# Antibody changes against a Strongyloidea WD domain, G-beta repeat protein

This site on a WD domain, G-beta repeat protein from Strongyloidea mixes nonpolar side chains with serines and charged residues. A binder has to cover the greasy surface while leaving each polar group a partner or access to water.

Target sequence: MSQMFSDVFGEVLCAKASPFESSIILVGFSSGCLALYRLGQLNPATVLTPPSSSRKPVSSVEWSPISQSIMYSLHGYSRLLVWDLSMGRTPLAVNDLSQQIPARVVNTCIWLQKSENPSRSGIAYLALGLSSGKVEVHALETARAKKEGNLLSTLKALDE

Starting antibody Fv: VH: EVQLVESGGGLVQPGGSLRLSCAASGFTKPIKFMHWVRQAPGKGLEWVASINAVLGTAYYADSVKGRFTISADTSKNTAYLQMNSLRAEDTAVYYCARLRQSRTLPPVFAYWGQGTLVTVSS VL: DIQMTQSPSSLSASVGDRVTITCRASQSLAYDLAWYQQKPGKAPKLLIYSADTLESGVPSRFSGSRSGTDFTLTISSLQPEDFATYYCQQYLTLFRTFGEGTKVEIK

Modelled complex:
């Protein structure tokens, strides 16, 4: 199976399938746009256009390992945006990392560190690979009991 | 004739609880997002909470997180704000507000109710 | 948290005056800023969105502009009905914040 991505957003720079719904792919473009594609569909299910200050090449995208609707995107090697699709196409956060980190952020990695105690939440971590050769690890969010709908229903709600 | 009508305001003692309602009418589509914004007497505006009424996802200002709960009933086209552990600083006129339902227009508060006063006083 | 510093807190002006209100953001908003007008006892009313775009039905004497993180609301010729408090509001993220407001009093 091959998947086509629309070229109206520039070059595809990165893509990751959802860990919750593997038919959904988050794609980052050189224009700074993100798109969510369902496998086998020519047109994206939705497009996320960043604020104009962050319309720079998307070098990395990440899905939250614990919240199906939350995603991260790295723009211009210095801006980390946080999205919650369940609240629309406006970011939760626009973080200018150049204010704290004296190096370019060249890639990312996200994972869940689960608690051994089943009554305690796990912690999502984001690693930032820096042009200096260092790696910074940041705690992002604590896993909670399931409260959100599935990703497919979230995407359907956005179309309306 | 789009309208947002808040109700449920009143006088309550510190530590008490109150539930506000915001009924929407005249909109061509059911509510999807609803927002609460408050204004203390003689003060400015403060965003309080937002909800996706279809999915139940909600976000809160830090000043109210853990004490307030926003909810919605799409069948009644109504949003609610449950306010617990009330403090004097929660005294304000509470407005519900909505964004325009358009994918192409900015997410700004285009529709407002007239507000309901909550007074927290011993 | 994105802080909005609005100035002045109040001003007095005569009908026909040019009035300028300034709002500074603690970080870049690009153009994700709105202006609201609130008359006493009334809910706020949207005037301007996207920093410089007039809401439908808003008189052309109102205008908005942006320079970096500084935003300006201008009333080119103040009218008696413009007595109100004006608020800027950022919508860069879901966690919206407002300026403290500028009360415009007619002499």
């Amino acid at each position: 199976m091959s998947q086509m991505f629309s070229d109206v957003f520039g070059e595809v720079l990165c893509a990751k399938a959802s860990p919750f719904e593997s038919s959904i792919i988050l794609v980052g473009f050189s224009s700074g746009c993100l798109a969510l594609y369902r496998l086998g569909q020519l047109n994206p299910a939705t497009v996320l256009t960043p604020p104009s200050s962050s319309r720079k090449p998307v070098s990395s995208v990440e899905w939250s390992p614990i919240s199906q609707s939350i995603m991260y995107s790295l723009h211009g090697y210095s801006r980390l945006l946080v999205w919650d699709l369940s609240m629309g196409r406006t970011p939760l956060a626009v973080n200018d990392l150049s204010q704290q980190i004296p190096a370019r952020v060249v890639n990312t990695c996200i994972w869940l560190q689960k608690s051994e105690n089943p009554s305690r939440s796990g912690i999502a971590y984001l690693a930032l690979g820096l042009s200096s050769g260092k790696v910074e690890v940041h705690a992002l969010e604590t896993a909670r009991a399931k409260k959100e709908g599935n990703l497919l229903s979230t995407l359907k709600a956005l179309d309306e | 004739e789009v309208q947002l009508v808040e109700s449920g305001g009143g006088l309550v003692q510190p530590g008490g609880s109150l539930r506000l309602s915001c009924a929407a009418s005249g909109f061509t589509k059911p509510i999807k997002f609803m927002h609460w914004v408050r204004q203390a007497p003689g003060k400015g505006l403060e965003w309080v909470a937002s909800i996706n009424a279809v999915l139940g996802t909600a976000y809160y200002a830090d000043s109210v997180k853990g004490r307030f709960t926003i909810s919605a009933d799409t069948s009644k086209n109504t949003a609610y704000l449950q306010m617990n552990s009330l403090r004097a600083e929660d005294t304000a006129v509470y407005y519900c507000a909505r964004l325009r339902q358009s994918r192409t227009l900015p997410p700004v508060f285009a529709y407002w109710g007239q507000g309901t006063l909550v007074t927290v006083s011993s | 948290d994105i802080q909005m510093t609005q100035s002045p807190s109040s001003l007095s002006a005569s009908v026909g005056d040019r009035v300028t209100i300034t709002c500074r953001a603690s970080q870049s908003l690009a153009y994700d800023l709105a202006w609201y007008q609130q008359k006493p006892g009334k809910a706020p009313k949207l005037l301007i969105y996207s920093a410089d775009t007039l809401e439908s039905g808003v008189p052309s004497r109102f205008s908005g502009s942006r320079s970096g993180t500084d935003f300006t609301l201008t009333i080119s010729s103040l009218q008696p009905e413009d007595f109100a408090t004006y608020y800027c509001q950022q919508y860069l993220t879901l966690f919206r914040t407002f300026g403290e407001g500028t009360k415009v009093e007619i002499k």

All structures and changes in binding here come from computation, not measurement. HC and LC mark the antibody's heavy and light chains, each numbered sequentially. Each trial is compared with the reference, the best design up to that point.

## HC leucine 55 to histidine

HC Leu55, in CDR-H2, rests against target Ser86 and Thr154. With histidine, predicted binding is much weaker, and leucine stays. The ring meets target Ser153 and Thr154 but leaves Ser86, suggesting that a flat, polar side chain fits poorly.

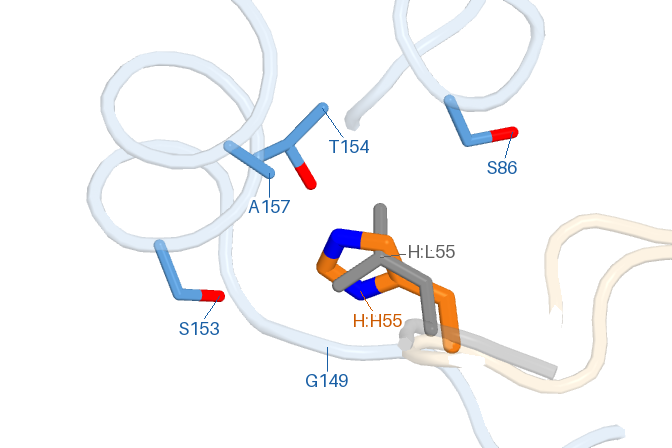
HC leucine 55 (gray) to histidine (orange), with target residues including Ser86, Ser153 and Thr154 in blue. Throughout, dashed lines are the polar contacts of just the one model drawn; the text goes by what most predictions agree on, which may be fewer bonds.

## LC tyrosine 31 to aspartate

LC Tyr31, in CDR-L1, only grazes target Ser52. The variant comes out about level in the prediction and is not kept. Aspartate makes equally faint contact, so the position probably contributes little.

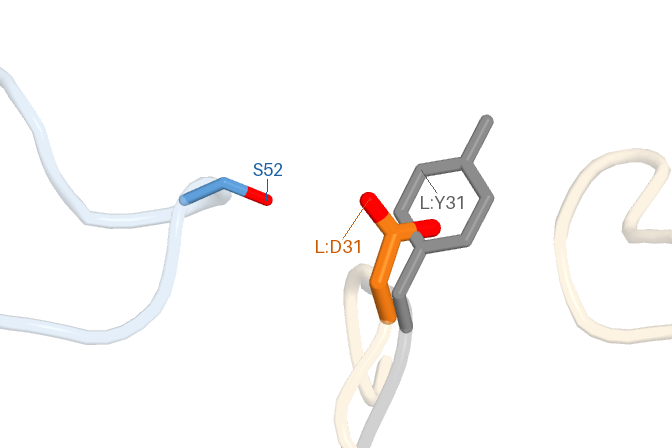
LC tyrosine 31 to aspartate, beside target Ser52.

## HC arginine 103 to tryptophan and LC serine 28 to asparagine

HC Arg103, in CDR-H3, forms a salt bridge with target Asp159 and hydrogen bonds to the backbone of target Leu158 and Asp159, near the like-charged target Arg89. LC Ser28, in CDR-L1, brushes target Ser53.

The pair falls far behind in the prediction and is dropped. The variant cannot be placed reliably on the target. Losing arginine's polar contacts is a plausible cause, but neither change is tested alone.

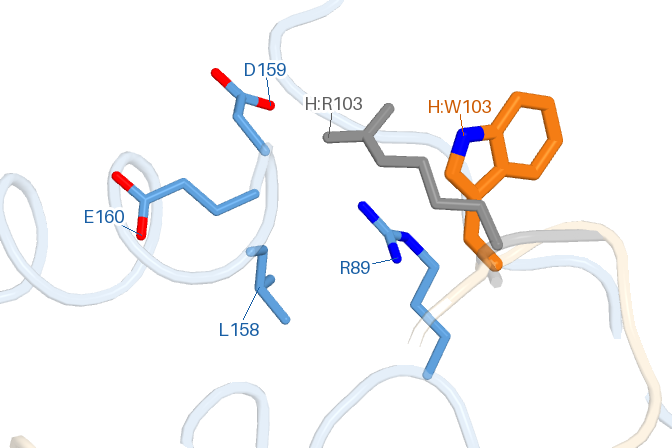
HC arginine 103 to tryptophan, overlaid on the reference pose, with target Arg89, Leu158, Asp159 and Glu160.

## LC alanine 30 to aspartate

LC Ala30, in CDR-L1, sits against target Ser52. Predicted binding is essentially unchanged, and the reference stands. Aspartate adds contact with target Pro51 and hydrogen bonds to target Ser52, but stripping water from its charge may cancel the gain.

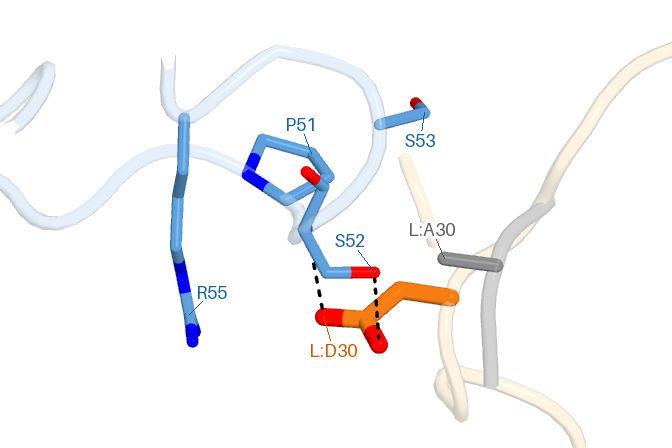
LC alanine 30 to aspartate, near target Pro51, Ser52 and Ser53.

## LC alanine 30 to glycine

This change removes the methyl group that meets target Ser52. Predicted binding is stronger, and the variant becomes the reference. Glycine hardly reaches that serine, and HC Arg103 loses its packing and backbone hydrogen bond with target Asp159. The contacts do not explain the gain; perhaps glycine lets the loop relax.

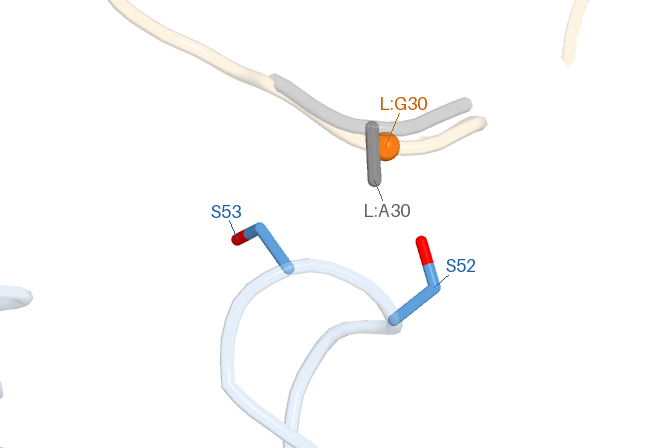
LC alanine 30 to glycine, near target Ser52 and Ser53.

## LC phenylalanine 95 to proline

LC Phe95, in CDR-L3, leans on target Leu92. Proline makes predicted binding far weaker and is discarded. It makes no lasting contact, the antibody shifts, and hydrogen bonds from HC Lys32 to target Ala157 and from HC Thr57 to target Ser86 disappear. Both the missing aromatic ring and proline's constrained backbone may contribute.

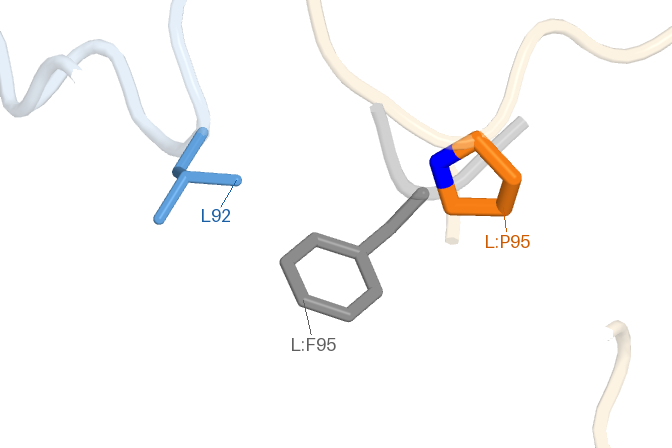
LC phenylalanine 95 to proline, beside target Leu92.

## HC glycine 56 to aspartate and LC threonine 93 to isoleucine

HC Gly56, in CDR-H2, has no regular target partner, while LC Thr93, in CDR-L3, lies against target Leu92 and Ala93. The prediction is roughly a tie, so neither change is kept. Aspartate finds no partner, and isoleucine touches the same two residues. HC Thr57 loses its hydrogen bond to target Ser86, and LC Leu94 its contact with target Thr90.

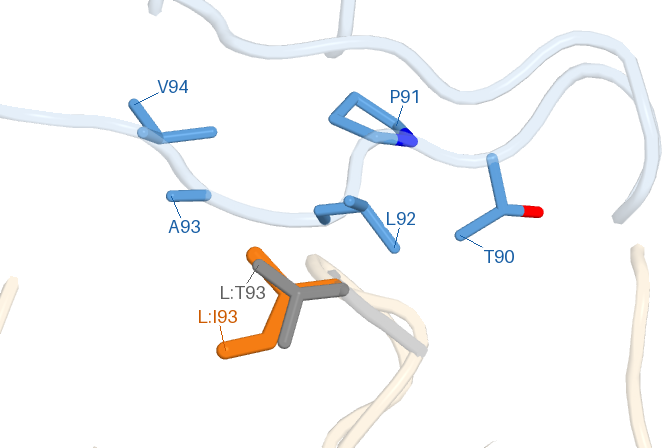
LC threonine 93 to isoleucine, along target Thr90 through Val94.

## HC valine 54 to lysine and LC leucine 94 to valine

HC Val54, in CDR-H2, makes no consistent contact. LC Leu94, in CDR-L3, touches target Met87, Thr90 and Leu92 and shares a backbone hydrogen bond with target Pro91.

Together the changes come out ahead in the prediction, and both enter the reference. Lysine forms a salt bridge with target Glu160, while valine gives up target Met87 and keeps the rest. The new charge pair may help, though the trial cannot separate the two effects.

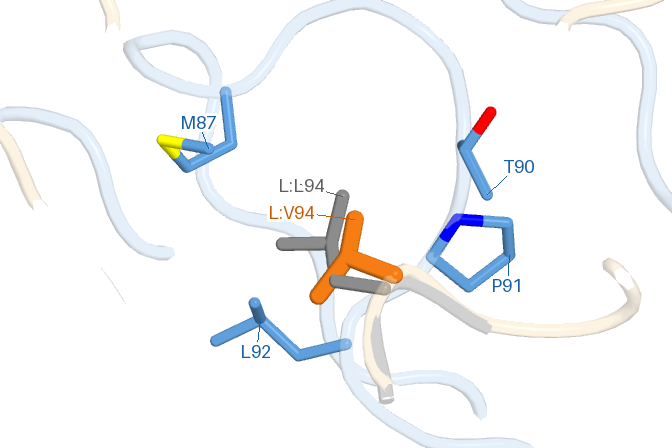
LC leucine 94 to valine, with target Met87, Thr90, Pro91 and Leu92.

## LC leucine 92 to lysine

LC Leu92, in CDR-L3, covers target Pro51 and Val94. Predicted binding is far weaker with lysine, which is dropped. No dependable placement emerges, plausibly because a charge suits these nonpolar neighbours poorly.

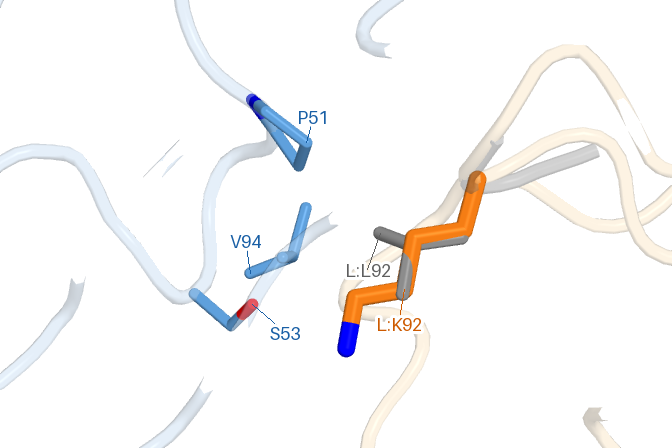
LC leucine 92 to lysine, with target Pro51, Ser53 and Val94.

## LC leucine 29 to asparagine

LC Leu29, in CDR-L1, has no stable target contact. Predicted binding is weaker with asparagine, so leucine remains. Asparagine also lacks a partner, leaving the loss unexplained at the interface. Leucine may support the loop from within.

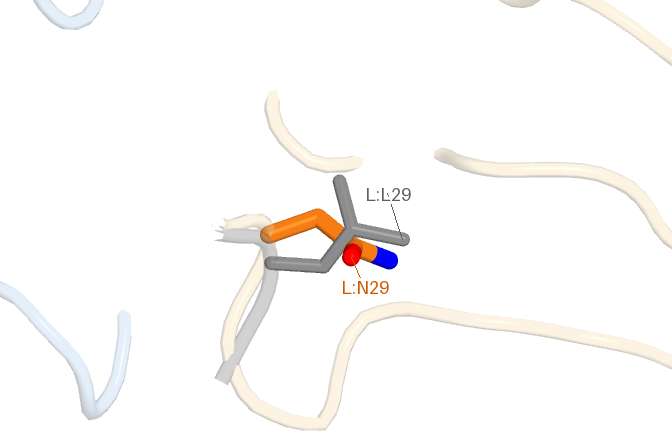
LC leucine 29 to asparagine, with no target residue near enough to draw.

## LC threonine 93 to isoleucine

LC Thr93, against target Leu92 and Ala93, now changes alone. Predicted binding holds about steady, and threonine stays. Isoleucine adds target Pro51, and LC Val94 reaches target Met87, but this extra packing apparently brings little.

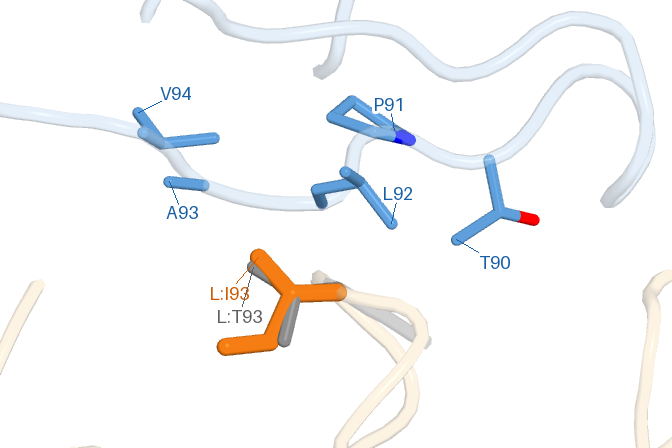
LC threonine 93 to isoleucine, beside target Pro91, Leu92 and Ala93.

## HC threonine 57 to serine

HC Thr57, in CDR-H2, hydrogen bonds to target Ser86 and touches both it and target Met87. Serine comes out about even in the prediction and is not adopted. It keeps only the hydrogen bond, suggesting that threonine's methyl group is dispensable.

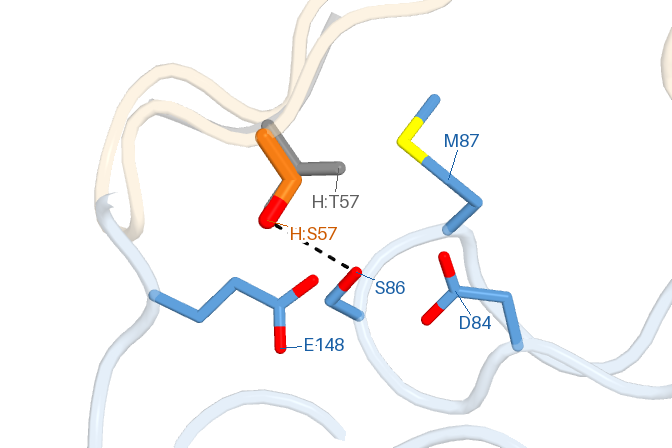
HC threonine 57 to serine, near target Asp84, Ser86 and Met87.

## HC arginine 103 to glutamate and LC leucine 92 to lysine

HC Arg103 now lies against target Arg89 while pairing with target Asp159, and LC Leu92 meets target Pro51 and Val94. The variant lands far behind in the prediction and is set aside. Glutamate forms a salt bridge with target Arg89 instead, and lysine touches leucine's former partners. Lysine alone already causes a large predicted loss, so glutamate's effect remains unclear.

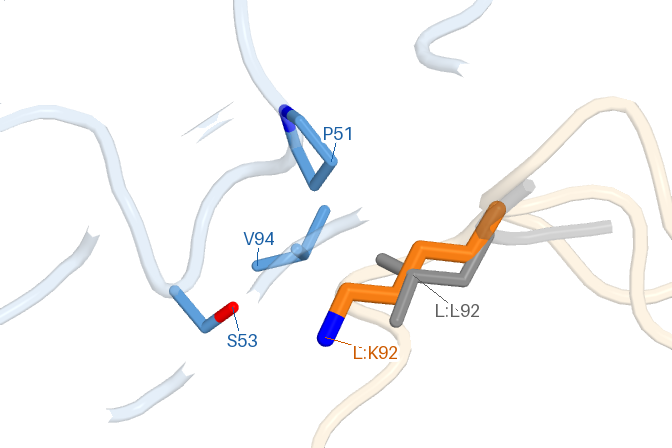
LC leucine 92 to lysine, near target Pro51 and Val94.

## HC serine 50 to valine

HC Ser50, in CDR-H2, just reaches target Met87. Valine gives stronger predicted binding and joins the reference. Both it and LC Val94 now press against target Met87, probably shielding that nonpolar side chain better.

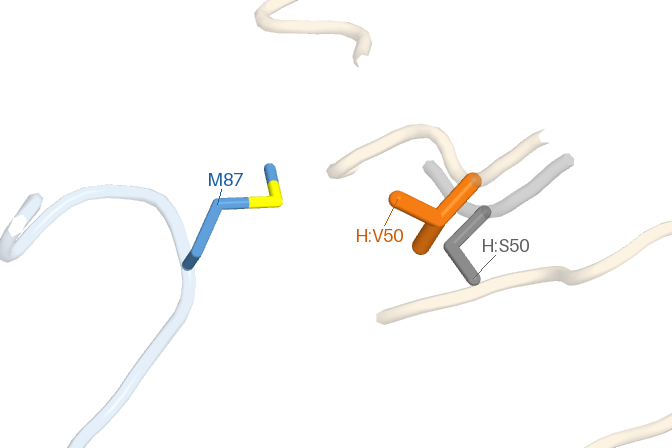
HC serine 50 to valine, beside target Met87.

## LC serine 28 to glutamate

LC Ser28 skims target Ser53 and Arg79. Predicted binding is much the same, and serine is retained. Glutamate forms a salt bridge with target Arg79, and LC Gln27 gains a hydrogen bond to the backbone of target Val94. Competition from water may offset both.

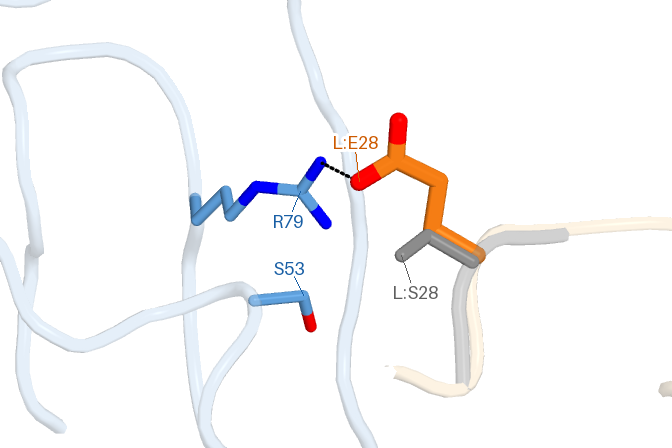
LC serine 28 to glutamate, with target Ser53 and Arg79.

## The combined changes

The best design carries LC alanine 30 to glycine, HC valine 54 to lysine, LC leucine 94 to valine and HC serine 50 to valine. Its predicted binding is far stronger than the starting antibody's, with a confidently modelled interface.

Final antibody Fv: VH: EVQLVESGGGLVQPGGSLRLSCAASGFTKPIKFMHWVRQAPGKGLEWVAVINAKLGTAYYADSVKGRFTISADTSKNTAYLQMNSLRAEDTAVYYCARLRQSRTLPPVFAYWGQGTLVTVSS VL: DIQMTQSPSSLSASVGDRVTITCRASQSLGYDLAWYQQKPGKAPKLLIYSADTLESGVPSRFSGSRSGTDFTLTISSLQPEDFATYYCQQYLTVFRTFGEGTKVEIK

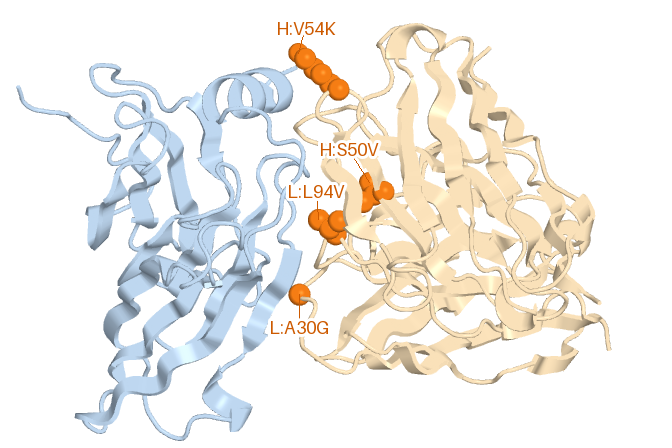
The final complex, with the target pale blue, the antibody pale orange and changed side chains as orange spheres.

The predictions favor nonpolar cover for target Met87 and Leu92, supplied by HC Phe33, Val50 and Tyr59 and LC Val94 and Phe95, flanked by leucines at HC 55 and LC 92. Around this core, HC Lys32, Asn52, Thr57 and Tyr59 provide hydrogen bonds, as does the LC Val94 backbone. HC Lys54 pairs with target Glu160, though its benefit is seen only alongside LC Val94. CDR-L1 does best with Gly30 and Leu29.

They argue against lysine at LC 92, proline at LC 95 and histidine at HC 55, and suggest caution in replacing HC Arg103. Acidic side chains at LC 28, 30 or 31 bring no predicted gain, even where they form new bonds.